# Design review: a minibinder for a bacterial polymerase nucleotidyl transferase domain-containing protein

Target sequence: MTDSKKHEVLVKKELTRILRVIRERYQPLKVILYGSTVTGQINEWSDIDLVVIKNTKRRFYDRIGEVVKLVKPRESLDVLVYTPEEYARLTKESWFVGEEVTKKGKVIYAV

Starting binder: MTEEALRLLKRYRERFWDEVYEEADADEGQRGLRLFKRFKEELRRLPLSEWEARYERLLEEFNR

Backbone model:
């Protein structure tokens, strides 16, 4: 098995575990998967890329820290946590969020 | 990619998290992540000995 194929298996298994933990213990409004995991181009450099939508008053850094602490990722994870209001604004104002997350991403959980 | 390269990349992610995201707001967070992803893509074309210098340029770019 190539290193890329081996990594793909691990990434898919890890995503399933991460989503279960987030759904059960963080209870967000929405989780969006984006990046190479959505496009199917998973290689040794690929991360799991998530945007999590949650009503929260915590500082941006602390929200991400909370998720990472709950999940204890075993593979490379990039997570951003936004309130619905922040996400709505960034979808319009940030090319990265609008194009890579909102347009190309896949909603994998929503209440 | 070697296991050494993967470990180093993980450490750069953790450093960037600590050096950038601790004070970042929502706008800076997505900008930082975008810049980090470009840094990763460029590392694919660099020998390991050049990764630290490239990381320093990432920080300079974010702080611009």
């Amino acid at each position: 098995m190539t290193d890329s194929k081996k990594h793909e298996v691990l990434v898919k298994k890890e995503l399933t575990r991460i989503l279960r933990v987030i759904r059960e213990r963080y209870q967000p409004l929405k989780v969006i998967l984006y990046g190479s995991t959505v496009t199917g181009q998973i290689n040794e450099w690929s991360d799991i890329d998530l945007v999590v939508i949650k009503n929260t008053k915590r500082r941006f850094y602390d929200r991400i820290g909370e998720v990472v602490k709950l999940v204890k990722p075993r593979e490379s994870l990039d997570v951003l946590v936004y309130t619905p209001e922040e996400y709505a604004r960034l979808t319009k104002e940030s090319w990265f969020v609008g194009e890579e997350v909102t347009k190309k991403g896949k909603v994998i959980y929503a209440v | 990619m070697t296991e050494e390269a993967l470990r180093l990349l993980k450490r750069y992610r953790e450093r960037f998290w600590d050096e950038v995201y601790e004070e970042a707001d929502a706008d800076e967070g997505q900008r930082g992540l975008r810049l980090f992803k470009r840094f990763k893509e460029e590392l694919r074309r660099l020998p390991l000995s050049e990764w630290e210098a490239r990381y320093e340029r990432l920080l300079e770019e974010f702080n611009r």

All structures and binding outcomes here are computer predictions, not measurements.

## E22R/D25T/A26P

Binder Glu22 lies against target Tyr61 and hydrogen-bonds through its backbone to Arg59. Binder Asp25 grazes target Phe60, and Ala26, opening helix 2, rests on target Tyr82 and Glu86.

The mutant is a better predicted binder and becomes the running best. Pro26 adds contact with target Phe60, binder Glu23 gains a salt bridge to target Arg59, and binder Gln30 gains a backbone hydrogen bond to target Tyr82. Proline may steady the start of the helix against these rings, though its effect is not isolated.

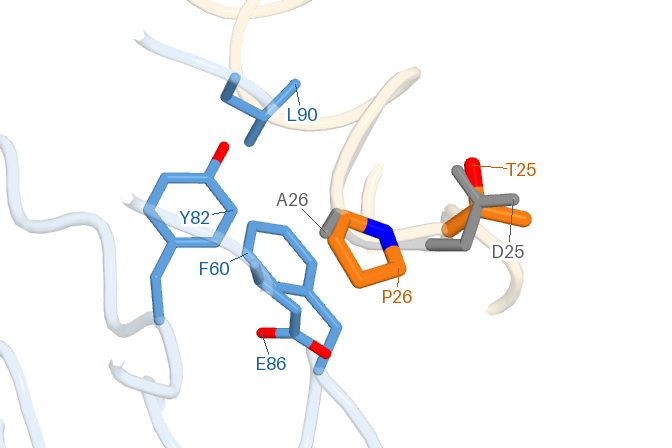
A26P and D25T near target Phe60, Tyr82 and Glu86, with old side chains gray, new ones orange and target residues blue. These views use one predicted model apiece and draw its polar contacts as dashes; the text counts only contacts that most of the models share.

## D18W/K40N/W51G

Binder Asp18 skims target Tyr61. Binder Lys40 pairs with target Asp47 and hydrogen-bonds to the backbone of Trp45, a residue that binder Trp51 also touches.

Predicted binding is much weaker than for the running best. Asn40 makes neither polar bond, and Gly51 leaves the interface. The loosened hold on this target loop is a likely cause, and glycine may also destabilize helix 3.

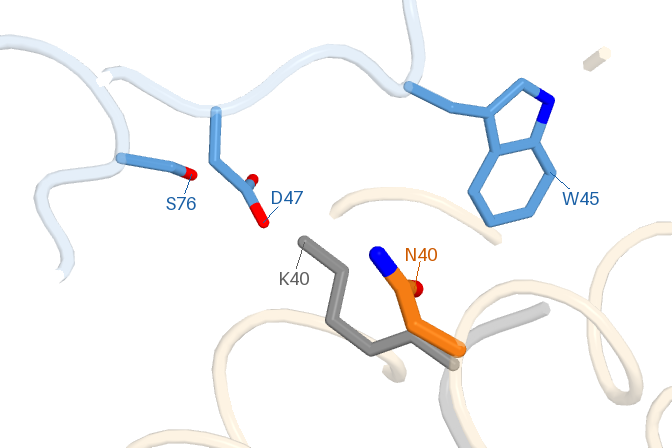
K40N beside target Trp45, Asp47 and Ser76.

## M1R/L9D/L43M

Binder Met1, Leu9 and Leu43 all lean on target Trp45, and Met1 makes a backbone hydrogen bond to target Glu44.

The modelled interaction is essentially unchanged, and the changes are not kept. Of the three, only Arg1 still meets Trp45, which also loses its contact with binder Trp51. Some of this packing seems dispensable, although new contacts with target Phe60 and Asp78 may compensate.

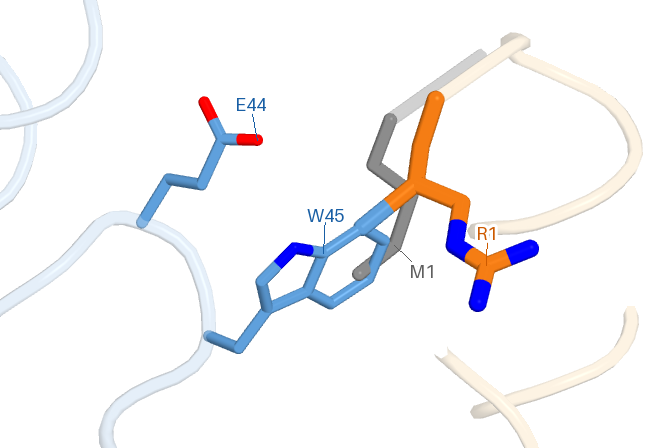
M1R beside target Glu44 and Trp45.

## L33D/L43N

In helix 2, binder Leu33 covers target Asp78 and Leu80, while Leu43 touches target Trp45.

This pair underperforms the running best in silico. Asp33 hydrogen-bonds to target Tyr34 but brings a negative charge close to Asp78, and Asn43 makes no lasting contact. Since the previous mutant tolerates losing the contact at 43, repulsion at 33 is the likelier cause.

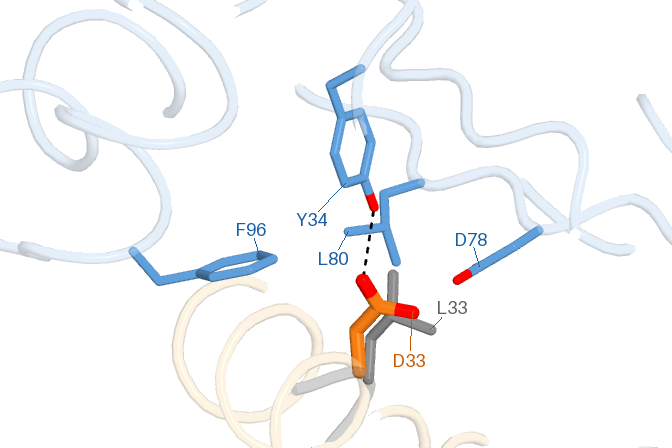
L33D among target Tyr34, Asp78 and Leu80.

## A24S/Q30M/W51K

Binder Ala24 brushes target Phe60, and Trp51 rests on target Trp45. Binder Gln30 hydrogen-bonds to target Tyr82 and Ser94 and touches Val97.

The result is a poorer predicted binder. Met30 exchanges both hydrogen bonds for wider packing on target Tyr34, Leu80, Phe96 and Val97, while Lys51 loses Trp45. Hydrophobic contact may not repay the lost bonds, but the other changes could contribute.

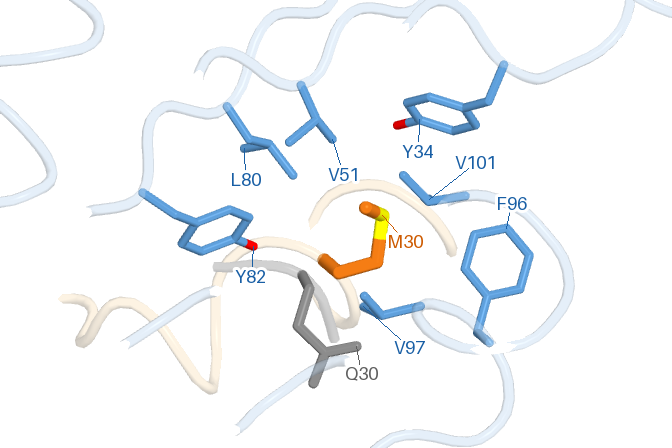
Q30M among target Tyr34, Leu80, Tyr82, Phe96 and Val97.

## E23Y/P26Y/R44W

Binder Glu23 pairs with target Arg59, Pro26 sits against target Phe60, Tyr82 and Glu86, and Arg44 lies on target Trp45.

The modelled interaction gets much weaker. Tyr26 keeps proline's partners and adds target Arg89 and Leu90, and Trp44 still meets Trp45, but Tyr23 loses the salt bridge. That loss, or the loss of proline's rigidity, may outweigh the added contacts.

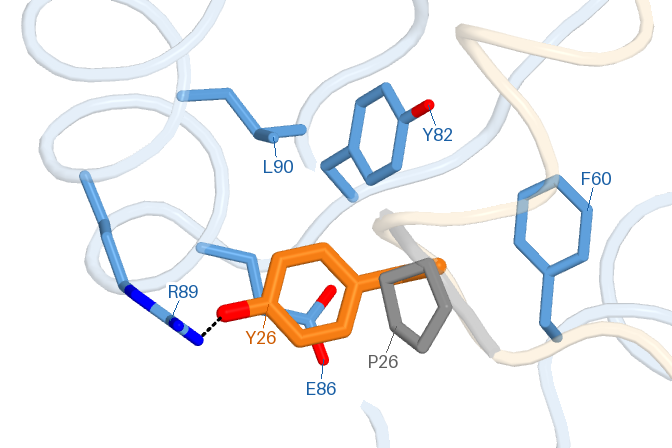
P26Y with target Phe60, Tyr82, Glu86, Arg89 and Leu90.

## E23K/G29Y

Binder Glu23 forms the salt bridge to target Arg59, and Gly29 in helix 2 makes only faint contact with target Phe60, Leu80 and Tyr82.

This mutant is expected to be a far weaker binder. It cannot be placed reliably on the target, so its contacts are unknown. Lysine could repel Arg59, and tyrosine may not fit where glycine lets the helix approach closely.

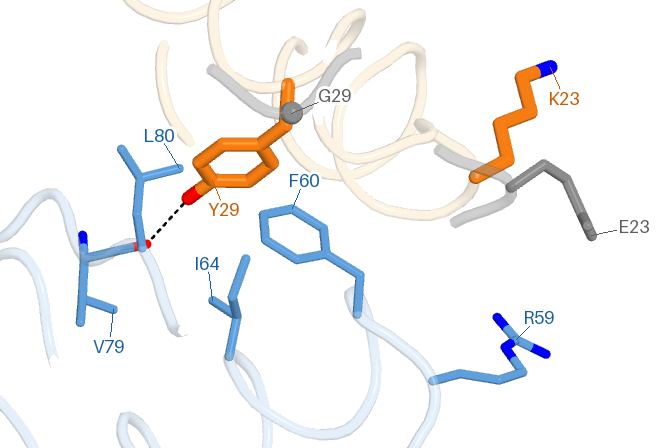
G29Y and E23K with target Arg59, Phe60, Ile64 and Leu80.

## W17L/Q30W/R34Y

Binder Trp17 in helix 1 lies across target Tyr61, Ile64 and Gly65. Binder Gln30 bonds to target Tyr82 and Ser94, and Arg34 touches target Phe96.

Predicted binding stays about level, so the running best stands. Leu17 makes little contact, while Trp30 keeps the backbone bond to Tyr82 and spreads over target Leu90 and Ser94 through Val97. The binder's new Tyr34 meets target Trp95 and Phe96. This patch appears to have room for large rings, with no net benefit in this combination.

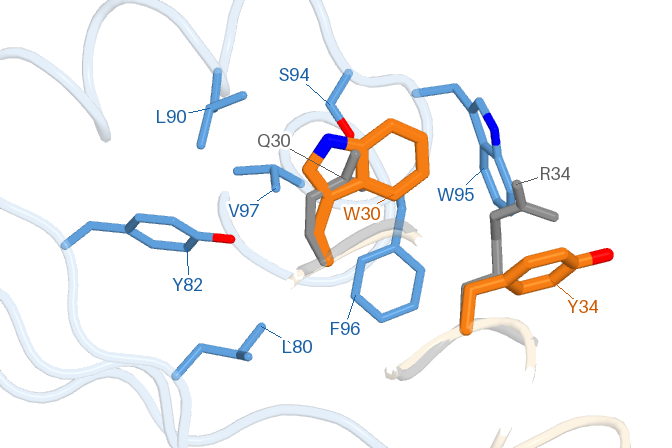
Q30W and R34Y with target Tyr82, Leu90, Trp95 and Phe96.

## Y21D/R44D

Binder Tyr21 in helix 1 nestles against target Tyr61 and Ile64, and binder Arg44 against target Trp45.

The mutant underperforms by a wide margin in silico, and its position on the target is too uncertain to assign contacts. Short, charged aspartates probably suit neither hydrophobic surface.

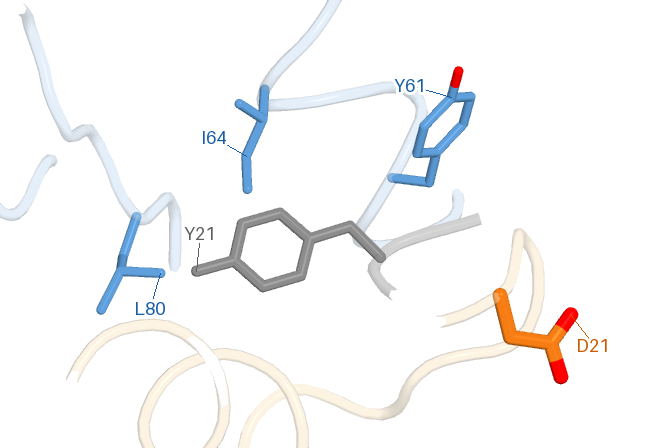
Y21D, overlaid on the earlier design's pose, near target Tyr61, Ile64 and Leu80.

## R22H/Q30Y

Binder Arg22 touches target Tyr61 and bonds through its backbone to Arg59. Binder Gln30 links target Tyr82, Ser94 and Val97.

Predicted binding is far weaker. His22 keeps Tyr61, and Tyr30 keeps the Ser94 bond while adding target Leu90 and Phe96. However, the backbone bonds to Arg59 and Tyr82 both disappear, suggesting that the binder's loop and helix 2 sit less well.

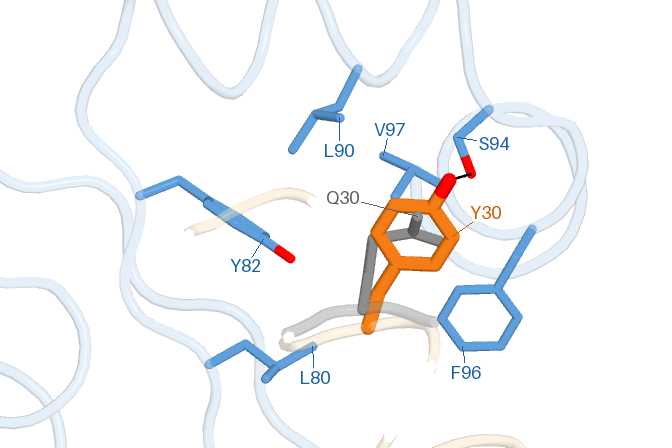
Q30Y among target Tyr82, Leu90, Ser94 and Phe96.

## Y21H/K37R

Binder Tyr21 contacts target Tyr61 and Ile64, while binder Lys37 forms salt bridges with target Asp47, Asp49 and Asp78.

The mutant is a much poorer predicted binder. Arg37 pairs only with Asp49, His21 loses Ile64, and binder Glu23 parts from target Arg59. Lysine's compact charged tip may fit the acidic cluster better than arginine's broad one, though the smaller ring at 21 could matter as much.

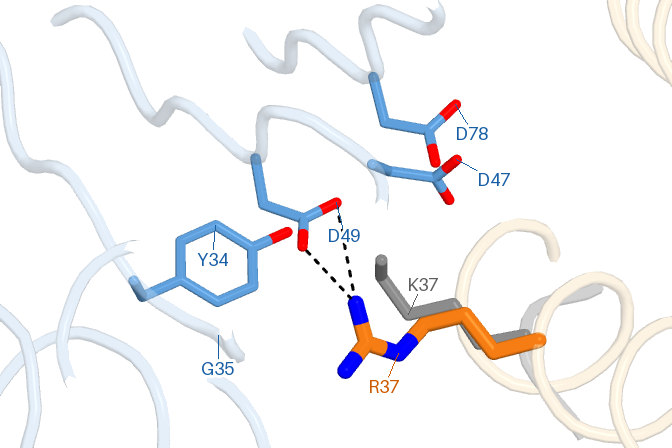
K37R facing target Asp47, Asp49 and Asp78.

## W17L/R34V

Binder Trp17 covers target Tyr61, Ile64 and Gly65, and binder Arg34 lies against target Phe96.

This mutant outperforms the running best in silico, and both changes are carried forward. Leu17 only grazes Tyr61, and Val34 keeps Phe96. Binder Tyr21 and Ala24 now reach target Phe60, and binder Arg13 bonds to the backbone of target Leu77. Smaller side chains may let the binder settle more snugly. W17L brings no net gain alongside Q30W/R34Y, so it cannot take the credit alone.

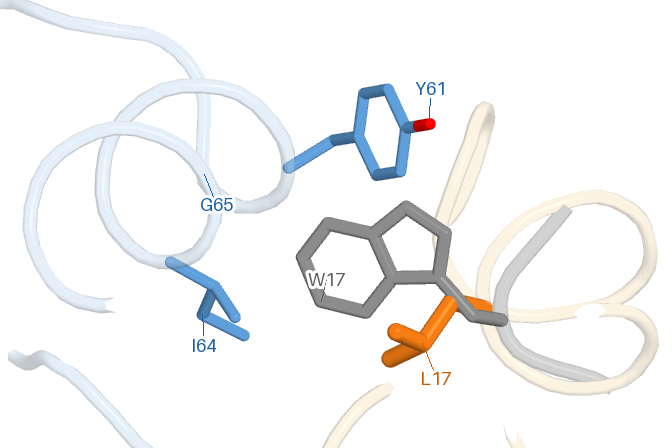
W17L beside target Tyr61, Ile64 and Gly65.

## L17P/R38E

Binder Leu17 lightly touches target Tyr61, and binder Arg38 has no consistent partner on the target.

Against the new running best, the modelled interaction gets much weaker. Neither position changes its contacts, although binder Ala24 loses target Phe60. Proline probably distorts helix 1, and Glu38 adds negative charge to a helix that faces acidic target residues.

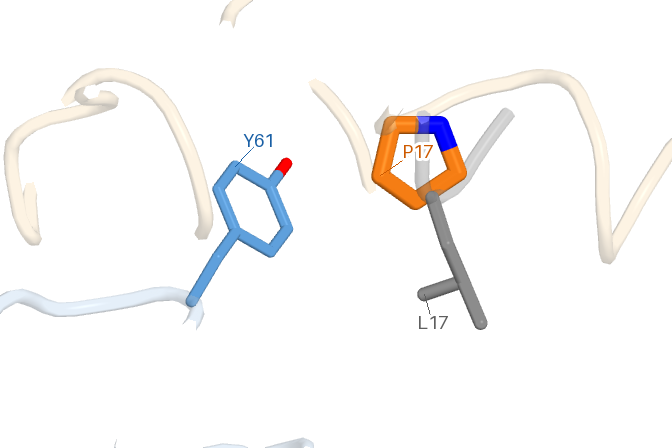
L17P beside target Tyr61.

## D27H/V34W/R44F

Binder Asp27 pairs with target Arg89 but sits near the like-charged Glu93. Binder Val34 and Arg44 touch target Phe96 and Trp45, respectively.

The combination is expected to be a weaker binder. His27 trades the salt bridge for contact with target Leu90, while Trp34 and Phe44 reach no new partners. The bridge may be worth more than relief from Glu93, though no mutant tests this alone.

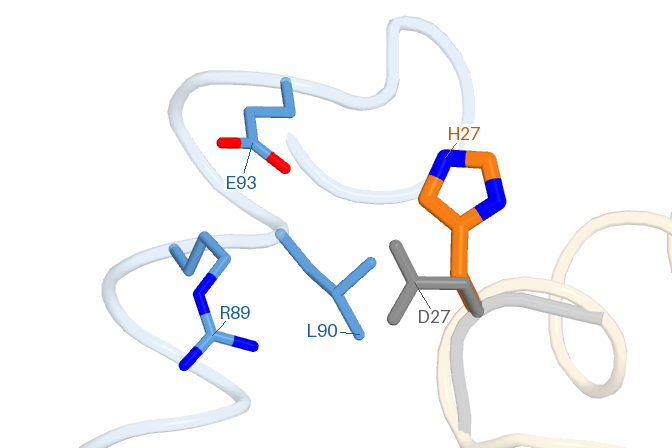
D27H near target Arg89, Leu90 and Glu93.

## L17P/Q30T

Binder Leu17 skims target Tyr61. Binder Gln30 bonds to target Tyr82 and Ser94 and rests on Phe96 and Val97.

Predicted binding is weaker. Thr30 hydrogen-bonds to Tyr82 but loses the other partners, and binder Pro26 loses its own backbone bond to Tyr82. Threonine's short reach and proline's strain on helix 1 are both plausible causes.

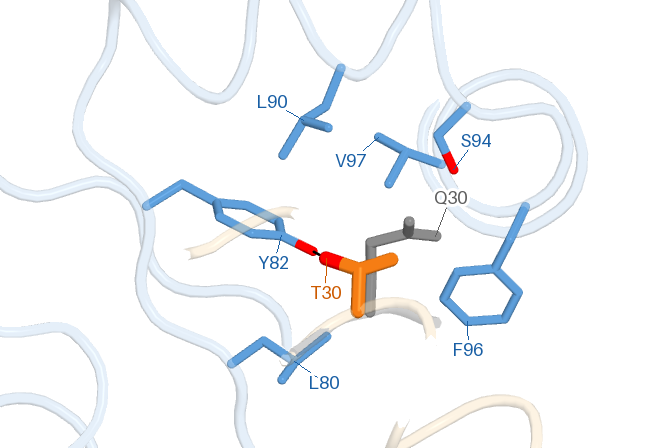
Q30T with target Tyr82, Ser94, Phe96 and Val97.

## A5Q/L17P

Both changes fall in helix 1, where binder Ala5 makes no regular target contact and Leu17 just reaches target Tyr61.

In silico, the mutant underperforms heavily. Gln5 and Pro17 gain no contacts, while binder Ala24 loses target Phe60 and Gln30 loses its backbone bond to target Tyr82. Every L17P mutant loses that Ala24 contact, which suggests that a disturbed helix shifts the following loop.

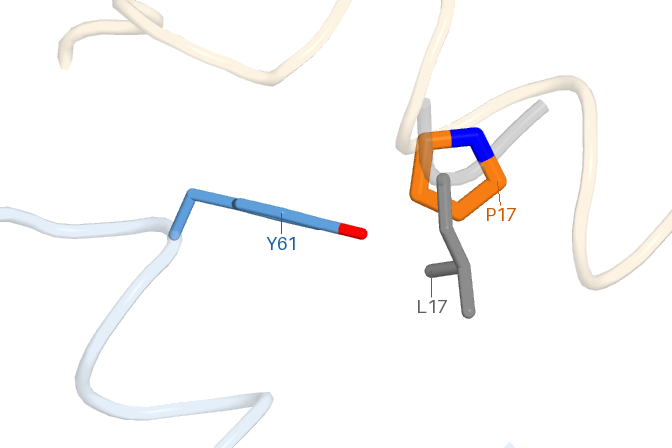
L17P near target Tyr61.

## M1K/L17N/P26S

Binder Met1 touches target Glu44 and Trp45, Leu17 brushes target Tyr61, and Pro26 fits against target Phe60, Tyr82 and Glu86.

This is a far poorer predicted binder. Lys1 leaves the target, Asn17 remains peripheral, and Ser26 loses Phe60 and the backbone bond to Tyr82. Binder Arg13 also loses its bond to target Leu77. Removing Pro26 and placing a poor helix former at 17 may together loosen the fit.

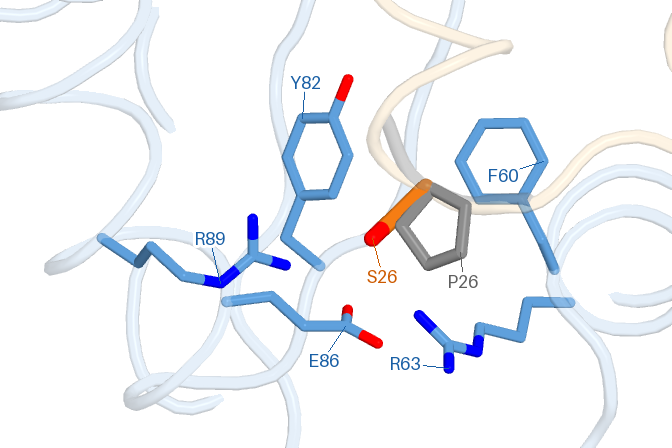
P26S near target Phe60, Tyr82 and Glu86.

## The best design and what the target wants

The best design carries W17L/E22R/D25T/A26P/R34V and is expected to be a far stronger binder than the starting design, with a confidently modelled interface.

Final binder: MTEEALRLLKRYRERFLDEVYREATPDEGQRGLVLFKRFKEELRRLPLSEWEARYERLLEEFNR

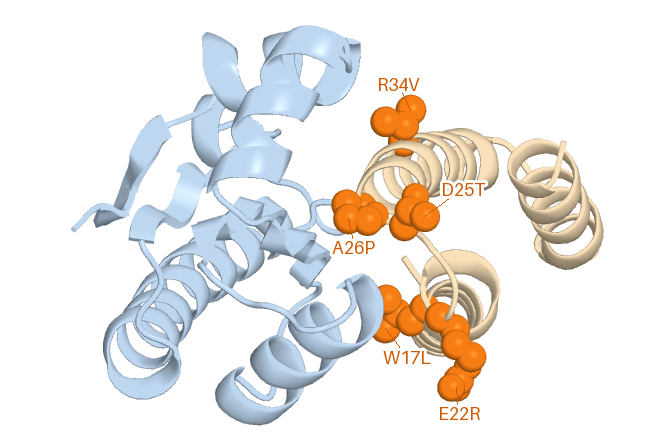
The final complex, with the target pale blue, the binder pale orange and side chains that differ from the start as orange spheres.

Every mutant combines changes, so preferences at single positions are inferences. Along binder helix 2, the predictions favor proline at 26 against target Phe60 and Tyr82, an acid at 27 for target Arg89, and a hydrophobic residue at 33 over target Leu80. Valine at 34 suffices for target Phe96. Glutamine at 30 bonds to target Tyr82 and Ser94. Of its replacements, only tryptophan keeps the backbone bond, and only that mutant holds level.

The target's Asp47, Asp49 and Asp78 favor positive partners, supplied by binder Lys37, Lys40 and Arg13. Target Phe60, Tyr61 and Ile64 suit an aromatic residue such as binder Tyr21, supported by a helix-friendly residue such as leucine at 17. Packing around target Trp45 appears more forgiving.

The predictions argue against proline at binder position 17, acids at 21 or 33, and replacing the lysines at 37 and 40. With less certainty, they also disfavor bulk at 29 and losing the acid at 23. Larger aromatic side chains bring no net gain in any mutant here, so preserving helix shape, backbone hydrogen bonds and charge pairing looks more useful than adding contact area.